# Reading side-chain swaps in a nanobody against IF-1

The target is translation initiation factor IF-1 from Silvanigrellales, a small protein that helps bacteria begin protein synthesis.

Target sequence: MSREDLLSVEGTVTNVFAGGKYSVSLKTGQTISAKISGRMRKFQISVIIGDKVTVGLSPYDVSHGLIISREKLSARGR

The site considered here spans strands and loops in three stretches of the target: Asp5 to Val9, Leu26 to Ile32, and Leu57 to Ser63. The binder is a 125-residue nanobody with three binding loops, CDR1 to CDR3.

Starting binder: QVQLQESGGGLVQPGGSLRLSCAASGFTSSILIAGWFRQAPGKEREFVAASIWGESSTNYADSVKGRFTISTDNAKNTVYLQMNSLNSGDTAVYYCAAALQLRGSIPKPENYDYWGQGTQVTVSS

Modelled complex:
């Protein structure tokens, strides 16, 4: 399954668990379990509670997500 | 009282276009996935397209990619299926479906909670 087949949904990280697992509250209102994408891990991009993220969902299992990007704040020090 | 109501079906020539609408009413929880399925006589109901409500994120069956476009209109609580370049293989009853939870496989009809009654699309030469 290529990334082009993923369904993208915005969400906010609500919890961080051991083993690289996260809870993400999706814009749709549902909370799902997610892991960081291999690309983000390769580039050492991490997320913390409160980060706005884009989650990729496989159309064949939409209950588990892949965090594929993190929104960067445009203004630091806010 | 929960209803999905399809409209916009009809008779069209090969190469033609139709736009299906599915109006949702009576829902107390937000629709998370809107989908379209179709069933030709003597065949199993097959997946056509799905969208996560309010997002630009979509998934299509291979047989309709590039020809069909699903979209949603949150203000009208309506999901659309724009069908272009229609051919005789697209003749079917088209069903709108809604899921209130993100679970399972999107192409699988058993993961949808509500269904419309269907609208007939006939492509004839």
């Amino acid at each position: 399954m290529s990334r082009e087949d993923l369904l993208s949904v915005e969400g906010t990280v609500t919890n961080v668990f051991a083993g690289g697992k996260y809870s993400v509250s999706l814009k749709t209102g549902q909370t799902i379990s997610a892991k960081i994408s291999g690309r983000m891990r390769k580039f050492q991009i991490s997320v913390i509670i409160g980060d706005k993220v884009t989650v990729g969902l496989s159309p064949y299992d939409v209950s588990h997500g892949l965090i594929i990007s993190r929104e960067k704040l445009s203004a630091r020090g806010r | 009282q929960v209803q999905l109501q399809e409209s916009g079906g009809g008779l069209v020539q090969p190469g033609g276009s139709l736009r299906l609408s599915c109006a949702a009413s009576g829902f107390t929880s937000s629709i998370l996935i809107a989908g379209w399925f179709r069933q030709a006589p003597g065949k199993e109901r097959e997946f056509v397209a799905a969208s996560i409500w309010g997002e630009s994120s979509t998934n299509y069956a291979d047989s309709v990619k590039g020809r069909f476009t699903i979209s949603t209109d949150n203000a009208k609580n309506t999901v659309y299926l724009q069908m272009n370049s229609l051919n005789s293989g697209d003749t079917a009853v088209y069903y709108c479906a809604a899921a209130l939870q993100l679970r399972g496989s999107i192409p699988k009809p058993e993961n949808y909670d509500y269904w419309g009654q269907g609208t007939q699309v006939t492509v004839s030469s």

Numbering is sequential along each chain, with no antibody scheme. Every gain, loss and tie below, like every structure, is calculated rather than measured. Each variant is made from and compared with the working design, the best so far. All swaps are in the binder.

## Variant 1

Problem: The starting design has no reliable pose, so its contacts are unknown. What follows from changing isoleucine 33 to leucine in CDR1 and leucine 102 to glutamine in CDR3?

Solution: The predicted effect is negative. The pose stays uncertain, leaving no contacts to explain why.

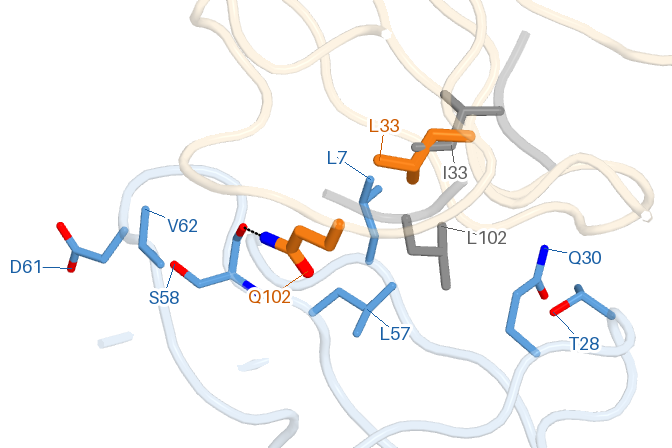
Leucine 102 to glutamine and isoleucine 33 to leucine near target Leu7, Gln30 and Val62, with old side chains gray, new ones orange and target residues blue. Each close-up shows one of several predicted models, with close polar atoms joined by dashes; only those that persist from model to model count as bonds in the text.

## Variant 2

Problem: Still without known contacts, how does glycine 104 to aspartate in CDR3 fare?

Solution: It is disfavored by the calculation, and no pose settles. The loop may need glycine's flexibility or small size.

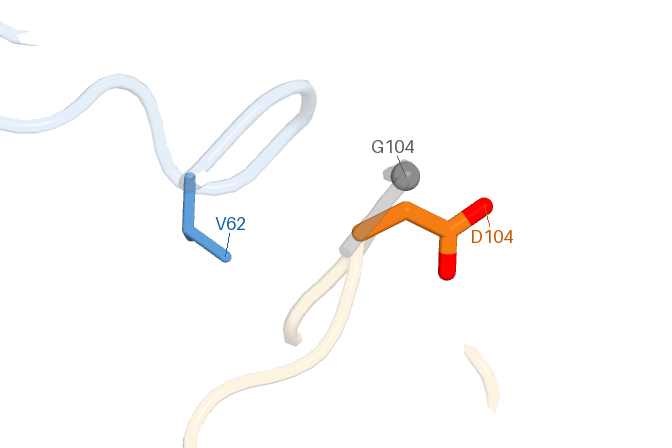
Glycine 104 to aspartate, with target Val62.

## Variant 3

Problem: CDR3's Pro107 also has no dependable contacts. What does proline 107 to leucine do?

Solution: The predicted effect is strongly positive, and this becomes the working design. A pose emerges with Leu107 against target Pro59 and Tyr60. Leucine probably suits those rings, and removing proline may also free the backbone.

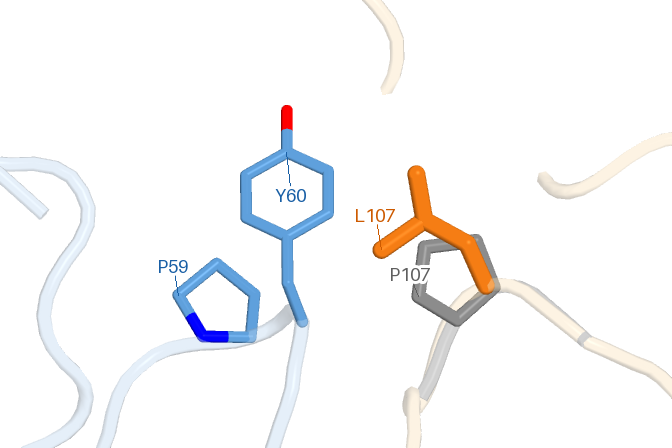
Leucine replacing proline 107, beside target Pro59 and Tyr60.

## Variant 4

Problem: CDR2's Glu55 lies against target Lys27 in a salt bridge. What comes of glutamate 55 to proline?

Solution: The computed effect is about neutral, so Glu55 stays. Proline makes no lasting target contact, suggesting that the bridge contributes little.

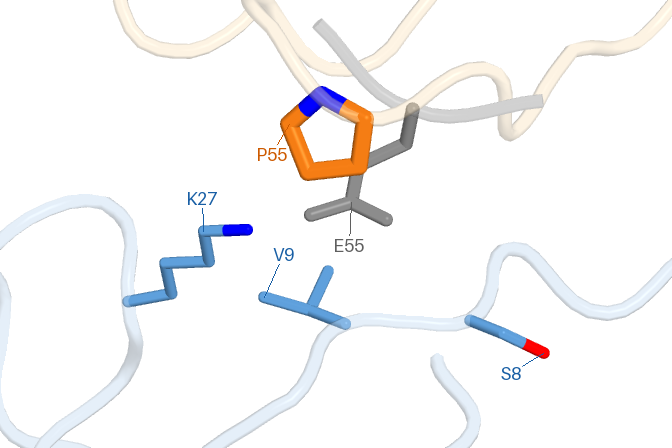
Glutamate 55 to proline, with target Ser8, Val9 and Lys27.

## Variant 5

Problem: CDR1's Leu32 rests on target Gln30, which CDR3's Leu100 grazes. Ile106, also in CDR3, meets target Leu7, Pro59 and Val62, with a backbone hydrogen bond to Pro59. How do leucine 32 to glutamine, leucine 100 to valine and isoleucine 106 to valine fare together?

Solution: The calculation favors them, and all are carried forward. Gln32 hydrogen-bonds to target Thr28, including its backbone, while Val100's backbone bonds to target Gln30. Val106 keeps its contacts except Val62, which binder Ile33 now meets. Binder Glu55 gains target Val9, and Leu102 leaves Gln30. The added hydrogen bonds may help, but no swap is isolated.

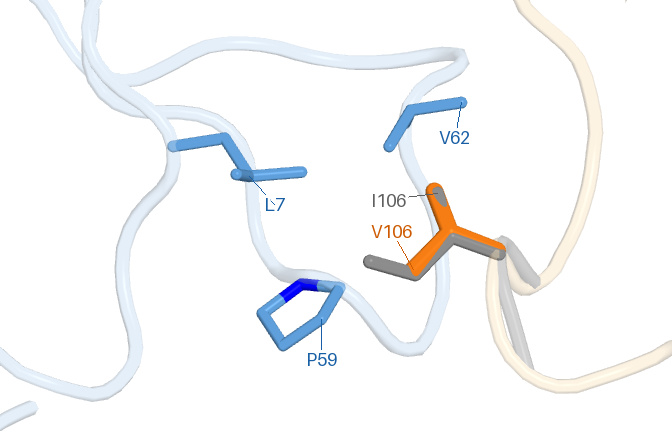
Isoleucine 106 to valine, with target Leu7, Pro59 and Val62.

## Variant 6

Problem: CDR3's Gln101 only brushes target Gln30. Does glutamine 101 to arginine matter?

Solution: The predicted effect is negligible, and the swap is not kept. Arginine is just as peripheral, so its charge probably finds little use.

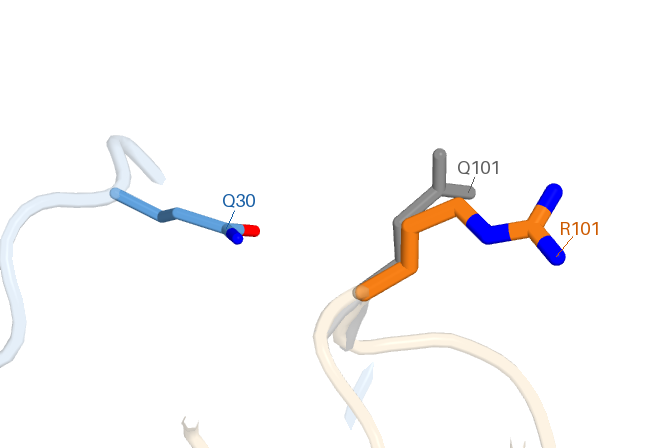
Glutamine 101 to arginine, near target Gln30.

## Variant 7

Problem: Ile33 touches target Val62, and Leu107 touches target Pro59. CDR2's Ser57 lies on target Leu7 and Ser8, hydrogen-bonding to the Leu6 and Ser8 backbone. What about isoleucine 33 to proline, serine 57 to aspartate and leucine 107 to arginine?

Solution: The set is computed to be highly unfavorable, and the pose becomes unreliable. Proline could distort CDR1, or the charges could suit their nonpolar neighbors poorly; the causes cannot be separated.

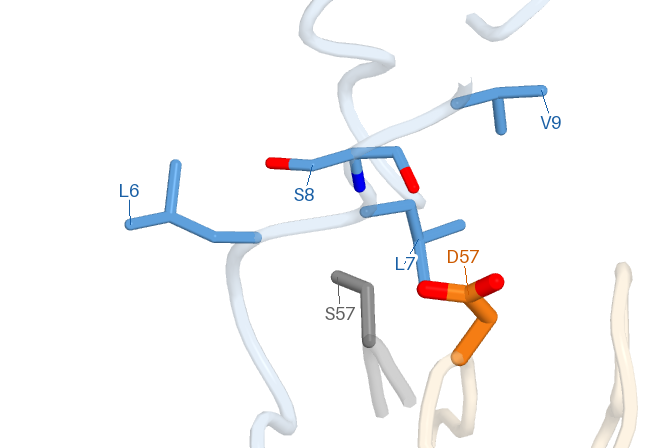
Serine 57 to aspartate, beside target Leu6 through Val9.

## Variant 8

Problem: CDR2's Ala50 just reaches target Leu7. How does alanine 50 to lysine fare?

Solution: The calculation strongly disfavors it, giving no dependable pose. A long, charged side chain probably cannot fit beside this hydrophobic spot.

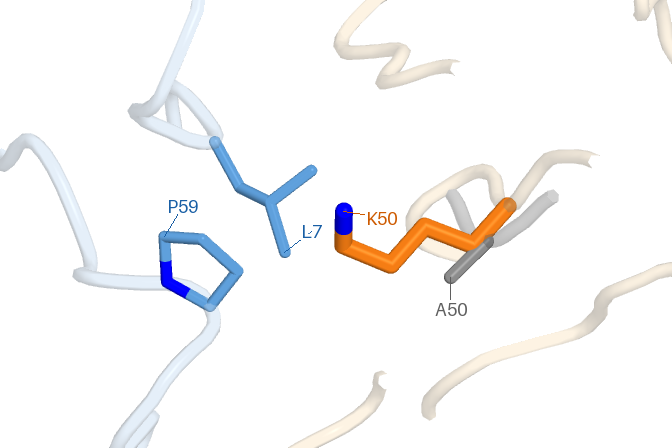
Alanine 50 to lysine, with target Leu7 and Pro59.

## Variant 9

Problem: In CDR3, Val100's backbone bonds to target Gln30, and Arg103 skims target Val62 and Ser63. What follows from valine 100 to aspartate with arginine 103 to asparagine?

Solution: The predicted effect is sharply negative. Asp100 has no steady target contact, Asn103 remains marginal, and binder Ile33 loses target Val62. A shifted loop is plausible, though either swap could be responsible.

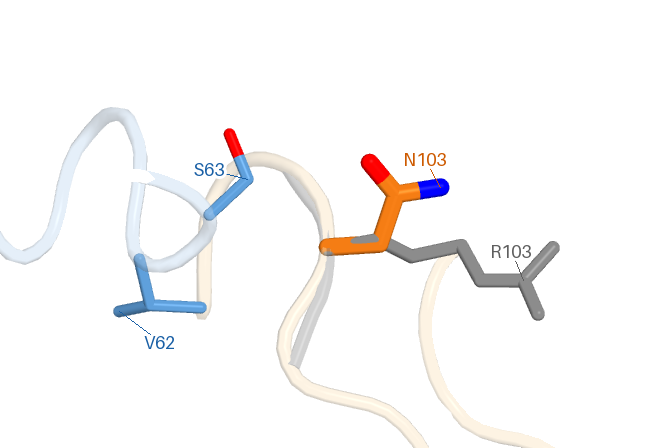
Arginine 103 to asparagine, with target Val62 and Ser63.

## Variant 10

Problem: Binder Gln32 hydrogen-bonds to target Thr28 and lies against Thr28 and Gln30. What does glutamine 32 to proline do?

Solution: It is computed to be unfavorable. Proline touches only target Gln30, and binder Val100 loses its bond there. Binder Ser30 gains a bond to target Thr28's backbone and Leu102 regains Gln30, but these apparently cannot replace glutamine's amide.

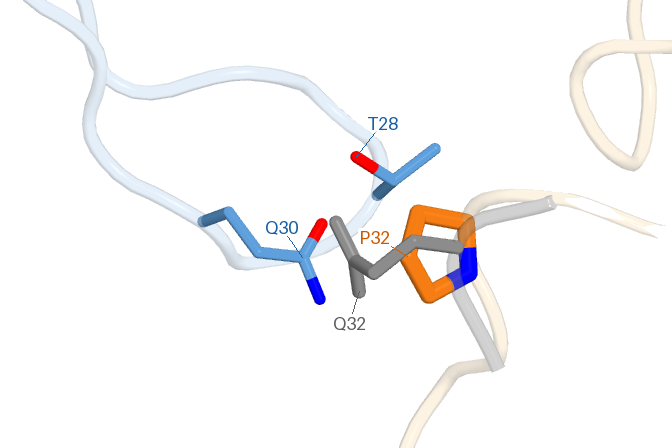
Glutamine 32 to proline, with target Thr28 and Gln30.

## Variant 11

Problem: Glu55 rests on target Val9, while CDR3's Ala99 has no persistent target contact. How do glutamate 55 to glutamine and alanine 99 to isoleucine fare?

Solution: The pair is favored by the calculation and joins the working design. Gln55 only grazes target Lys27, and Ile99 makes no steady target contact. Binder Leu102 gains target Gln30 as Val100 loses its bond there. These contacts do not clearly explain the gain.

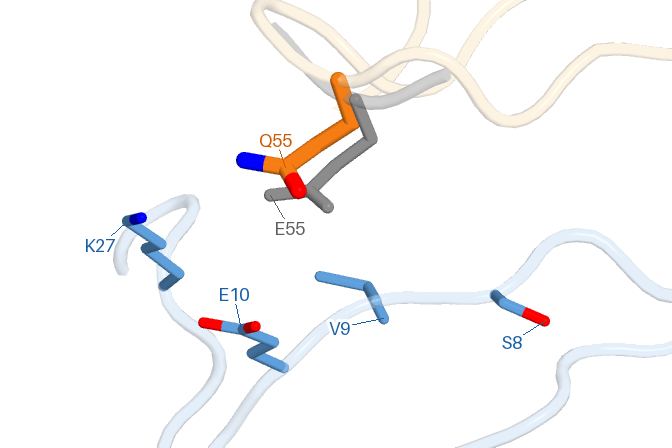
Glutamate 55 to glutamine, near target Val9 and Lys27.

## Variant 12

Problem: Binder Ser57 lies on target Leu7 and Ser8, bonding to Ser8's backbone. CDR2's Asn59 bonds to target Asp5's backbone and touches target Pro59. What comes of serine 57 to histidine with asparagine 59 to serine?

Solution: The predicted effect is negative. His57 touches only target Ser8, the new Ser59 meets target Leu7 and Pro59, and binder Val106 loses Leu7. Both hydrogen bonds disappear, a likely cost.

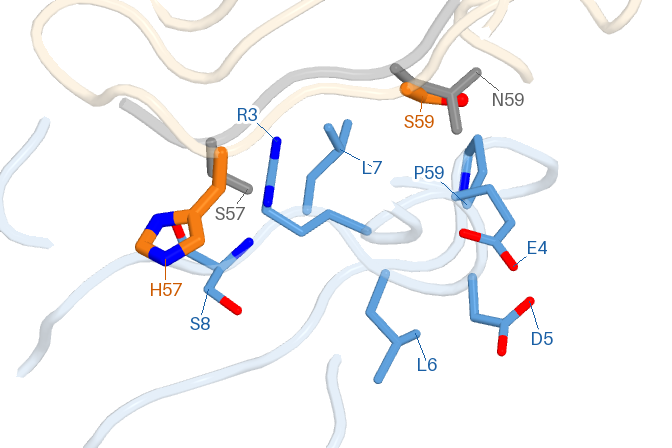
Serine 57 to histidine and asparagine 59 to serine, with target Asp5, Leu7, Ser8 and Pro59.

## Variant 13

Problem: Ile33 sits against target Val62. What happens with isoleucine 33 to phenylalanine?

Solution: The calculation disfavors it. The ring reaches target Leu7, Leu57 and Val62, but binder Asn59 loses its bond to target Asp5, and Val106 loses Leu7. The extra bulk seems to displace useful neighbors.

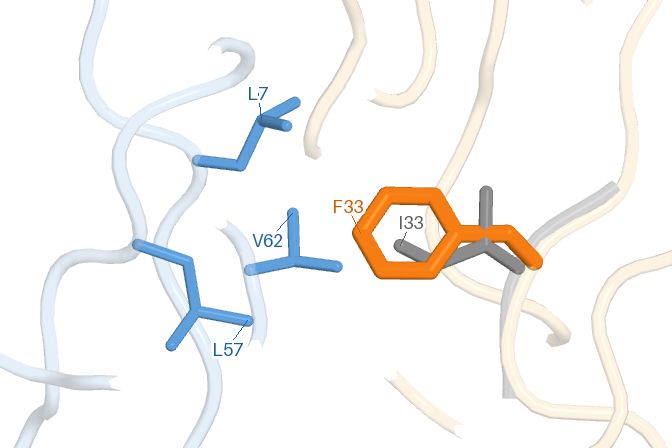
Isoleucine 33 to phenylalanine, with target Leu7, Leu57 and Val62.

## Variant 14

Problem: Leu102 nestles against target Gln30, Leu57 and Val62, its backbone bonding to Gln30. CDR3's Ser105 bonds to target Pro59's backbone and touches Tyr60. What about leucine 102 to arginine with serine 105 to asparagine?

Solution: They are computed to be very unfavorable, leaving no trustworthy pose. Charge in a hydrophobic patch is one possible cause, and losing serine's hydroxyl another.

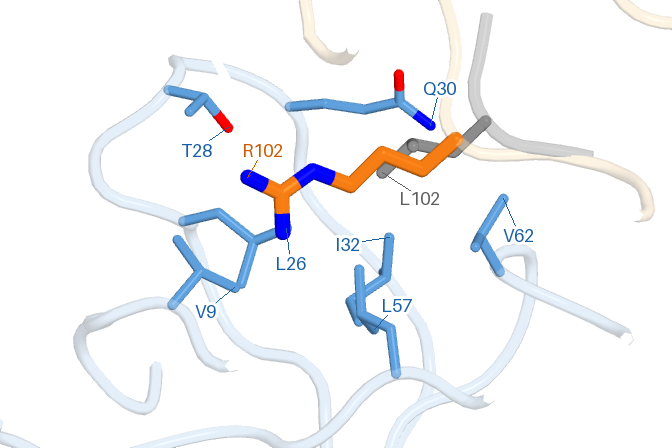
Leucine 102 to arginine, overlaid on the earlier design's pose, with target Gln30, Leu57 and Val62.

## Variant 15

Problem: Binder Ser57 and Ser105 bond to the backbone of target Ser8 and Pro59, respectively, and Gly104 pairs backbone to backbone with target Val62. How do serine 57 to alanine, glycine 104 to aspartate and serine 105 to glutamate fare?

Solution: The predicted effect is strongly negative, and the pose is uncertain. Two hydroxyls vanish and two acids arrive near target Asp61, any of which might contribute.

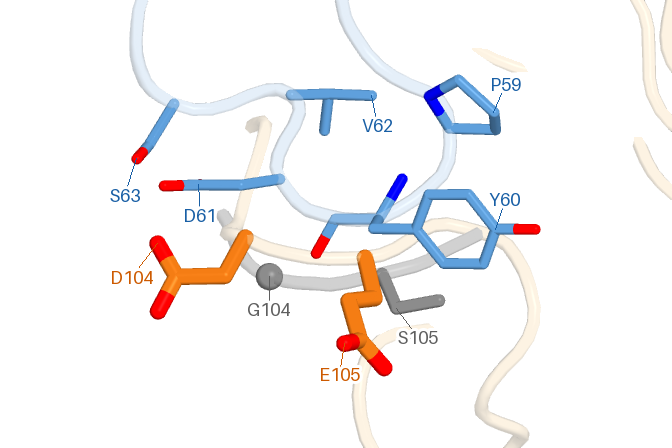
Glycine 104 to aspartate and serine 105 to glutamate, overlaid on the earlier design's pose, with target Pro59 through Ser63.

## Variant 16

Problem: CDR2's Thr58 lightly touches target Leu7. What does threonine 58 to alanine do?

Solution: The calculation is essentially indifferent, and Thr58 stays. Alanine keeps the faint contact, so the hydroxyl seems dispensable.

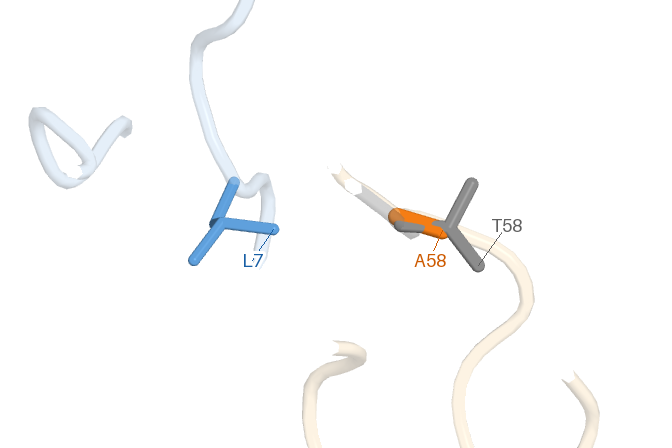
Threonine 58 to alanine, near target Leu7.

## Variant 17

Problem: Ile33 and Gly104 engage target Val62, while Ser105 engages target Pro59 and Tyr60. What follows from isoleucine 33 to threonine, glycine 104 to glutamate and serine 105 to glycine?

Solution: The trio is heavily disfavored by the calculation, and no pose is dependable. Together the swaps probably undermine the fit along this target loop.

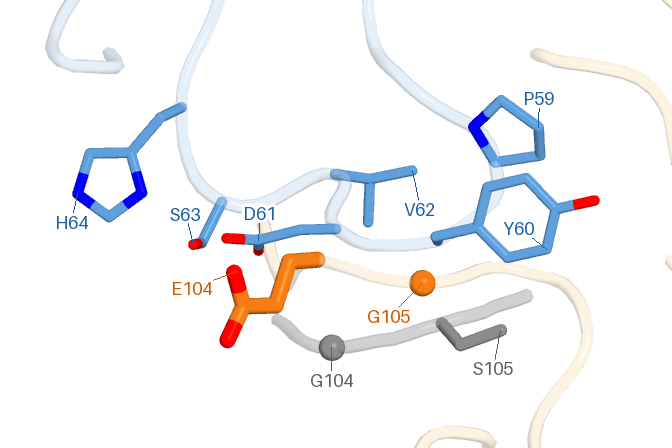
Glycine 104 to glutamate and serine 105 to glycine, overlaid on the earlier design's pose, with target Pro59 through His64.

## Variant 18

Problem: Binder Gln32 bonds to target Thr28 and touches Gln30, and Leu107 rests on target Pro59. How do glutamine 32 to valine and leucine 107 to arginine fare?

Solution: The pair is computed to be unfavorable. Val32 touches target Thr28 without hydrogen bonds, Arg107 lies against target Tyr60 instead of Pro59, and binder Ile33 loses target Val62. Both polar and nonpolar losses may count.

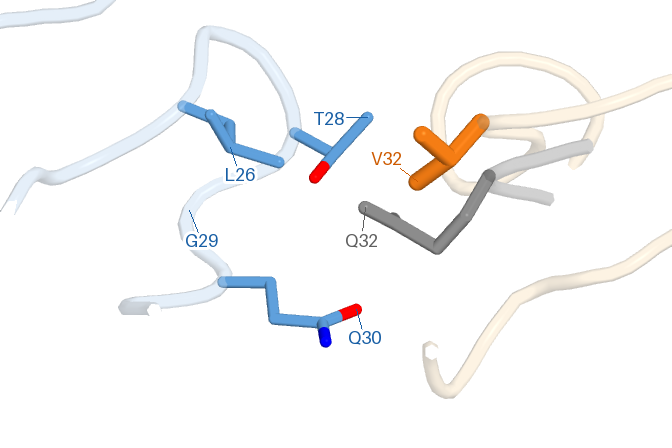
Glutamine 32 to valine, with target Leu26, Thr28 and Gln30.

## What this target wants

Variant 11 is the best overall, computed to be far more favorable than the start, with a confidently predicted interface. It carries Gln32, Gln55, Ile99, Val100, Val106 and Leu107.

Final binder: QVQLQESGGGLVQPGGSLRLSCAASGFTSSIQIAGWFRQAPGKEREFVAASIWGQSSTNYADSVKGRFTISTDNAKNTVYLQMNSLNSGDTAVYYCAAIVQLRGSVLKPENYDYWGQGTQVTVSS

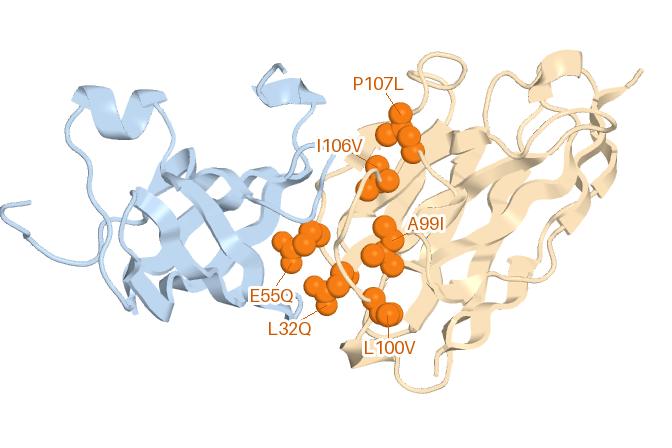
The whole final complex, with the target pale blue, the binder pale orange and side chains that differ from the start as orange spheres.

The predictions favor aliphatic side chains at binder positions 33, 52, 102, 106 and 107, covering target Leu7, Val9, Leu57, Pro59 and Val62. Leucine at 107 has the clearest individual support; position 52 was never varied.

Around that patch, they favor neutral hydrogen-bonding residues: binder Gln32 for target Thr28, and binder Ser57, Asn59 and Ser105 for the backbone of target Ser8, Asp5 and Pro59, respectively. Glycine appears to suit binder position 104, where the two backbones pair. Binder positions 55, 58 and 101 look tolerant.

The predictions argue against phenylalanine at binder position 33, proline at 32, lysine at 50 and aspartate at 104. New charges at 57, 100, 102, 105 and 107 also look worth avoiding, although each was tried only alongside other swaps.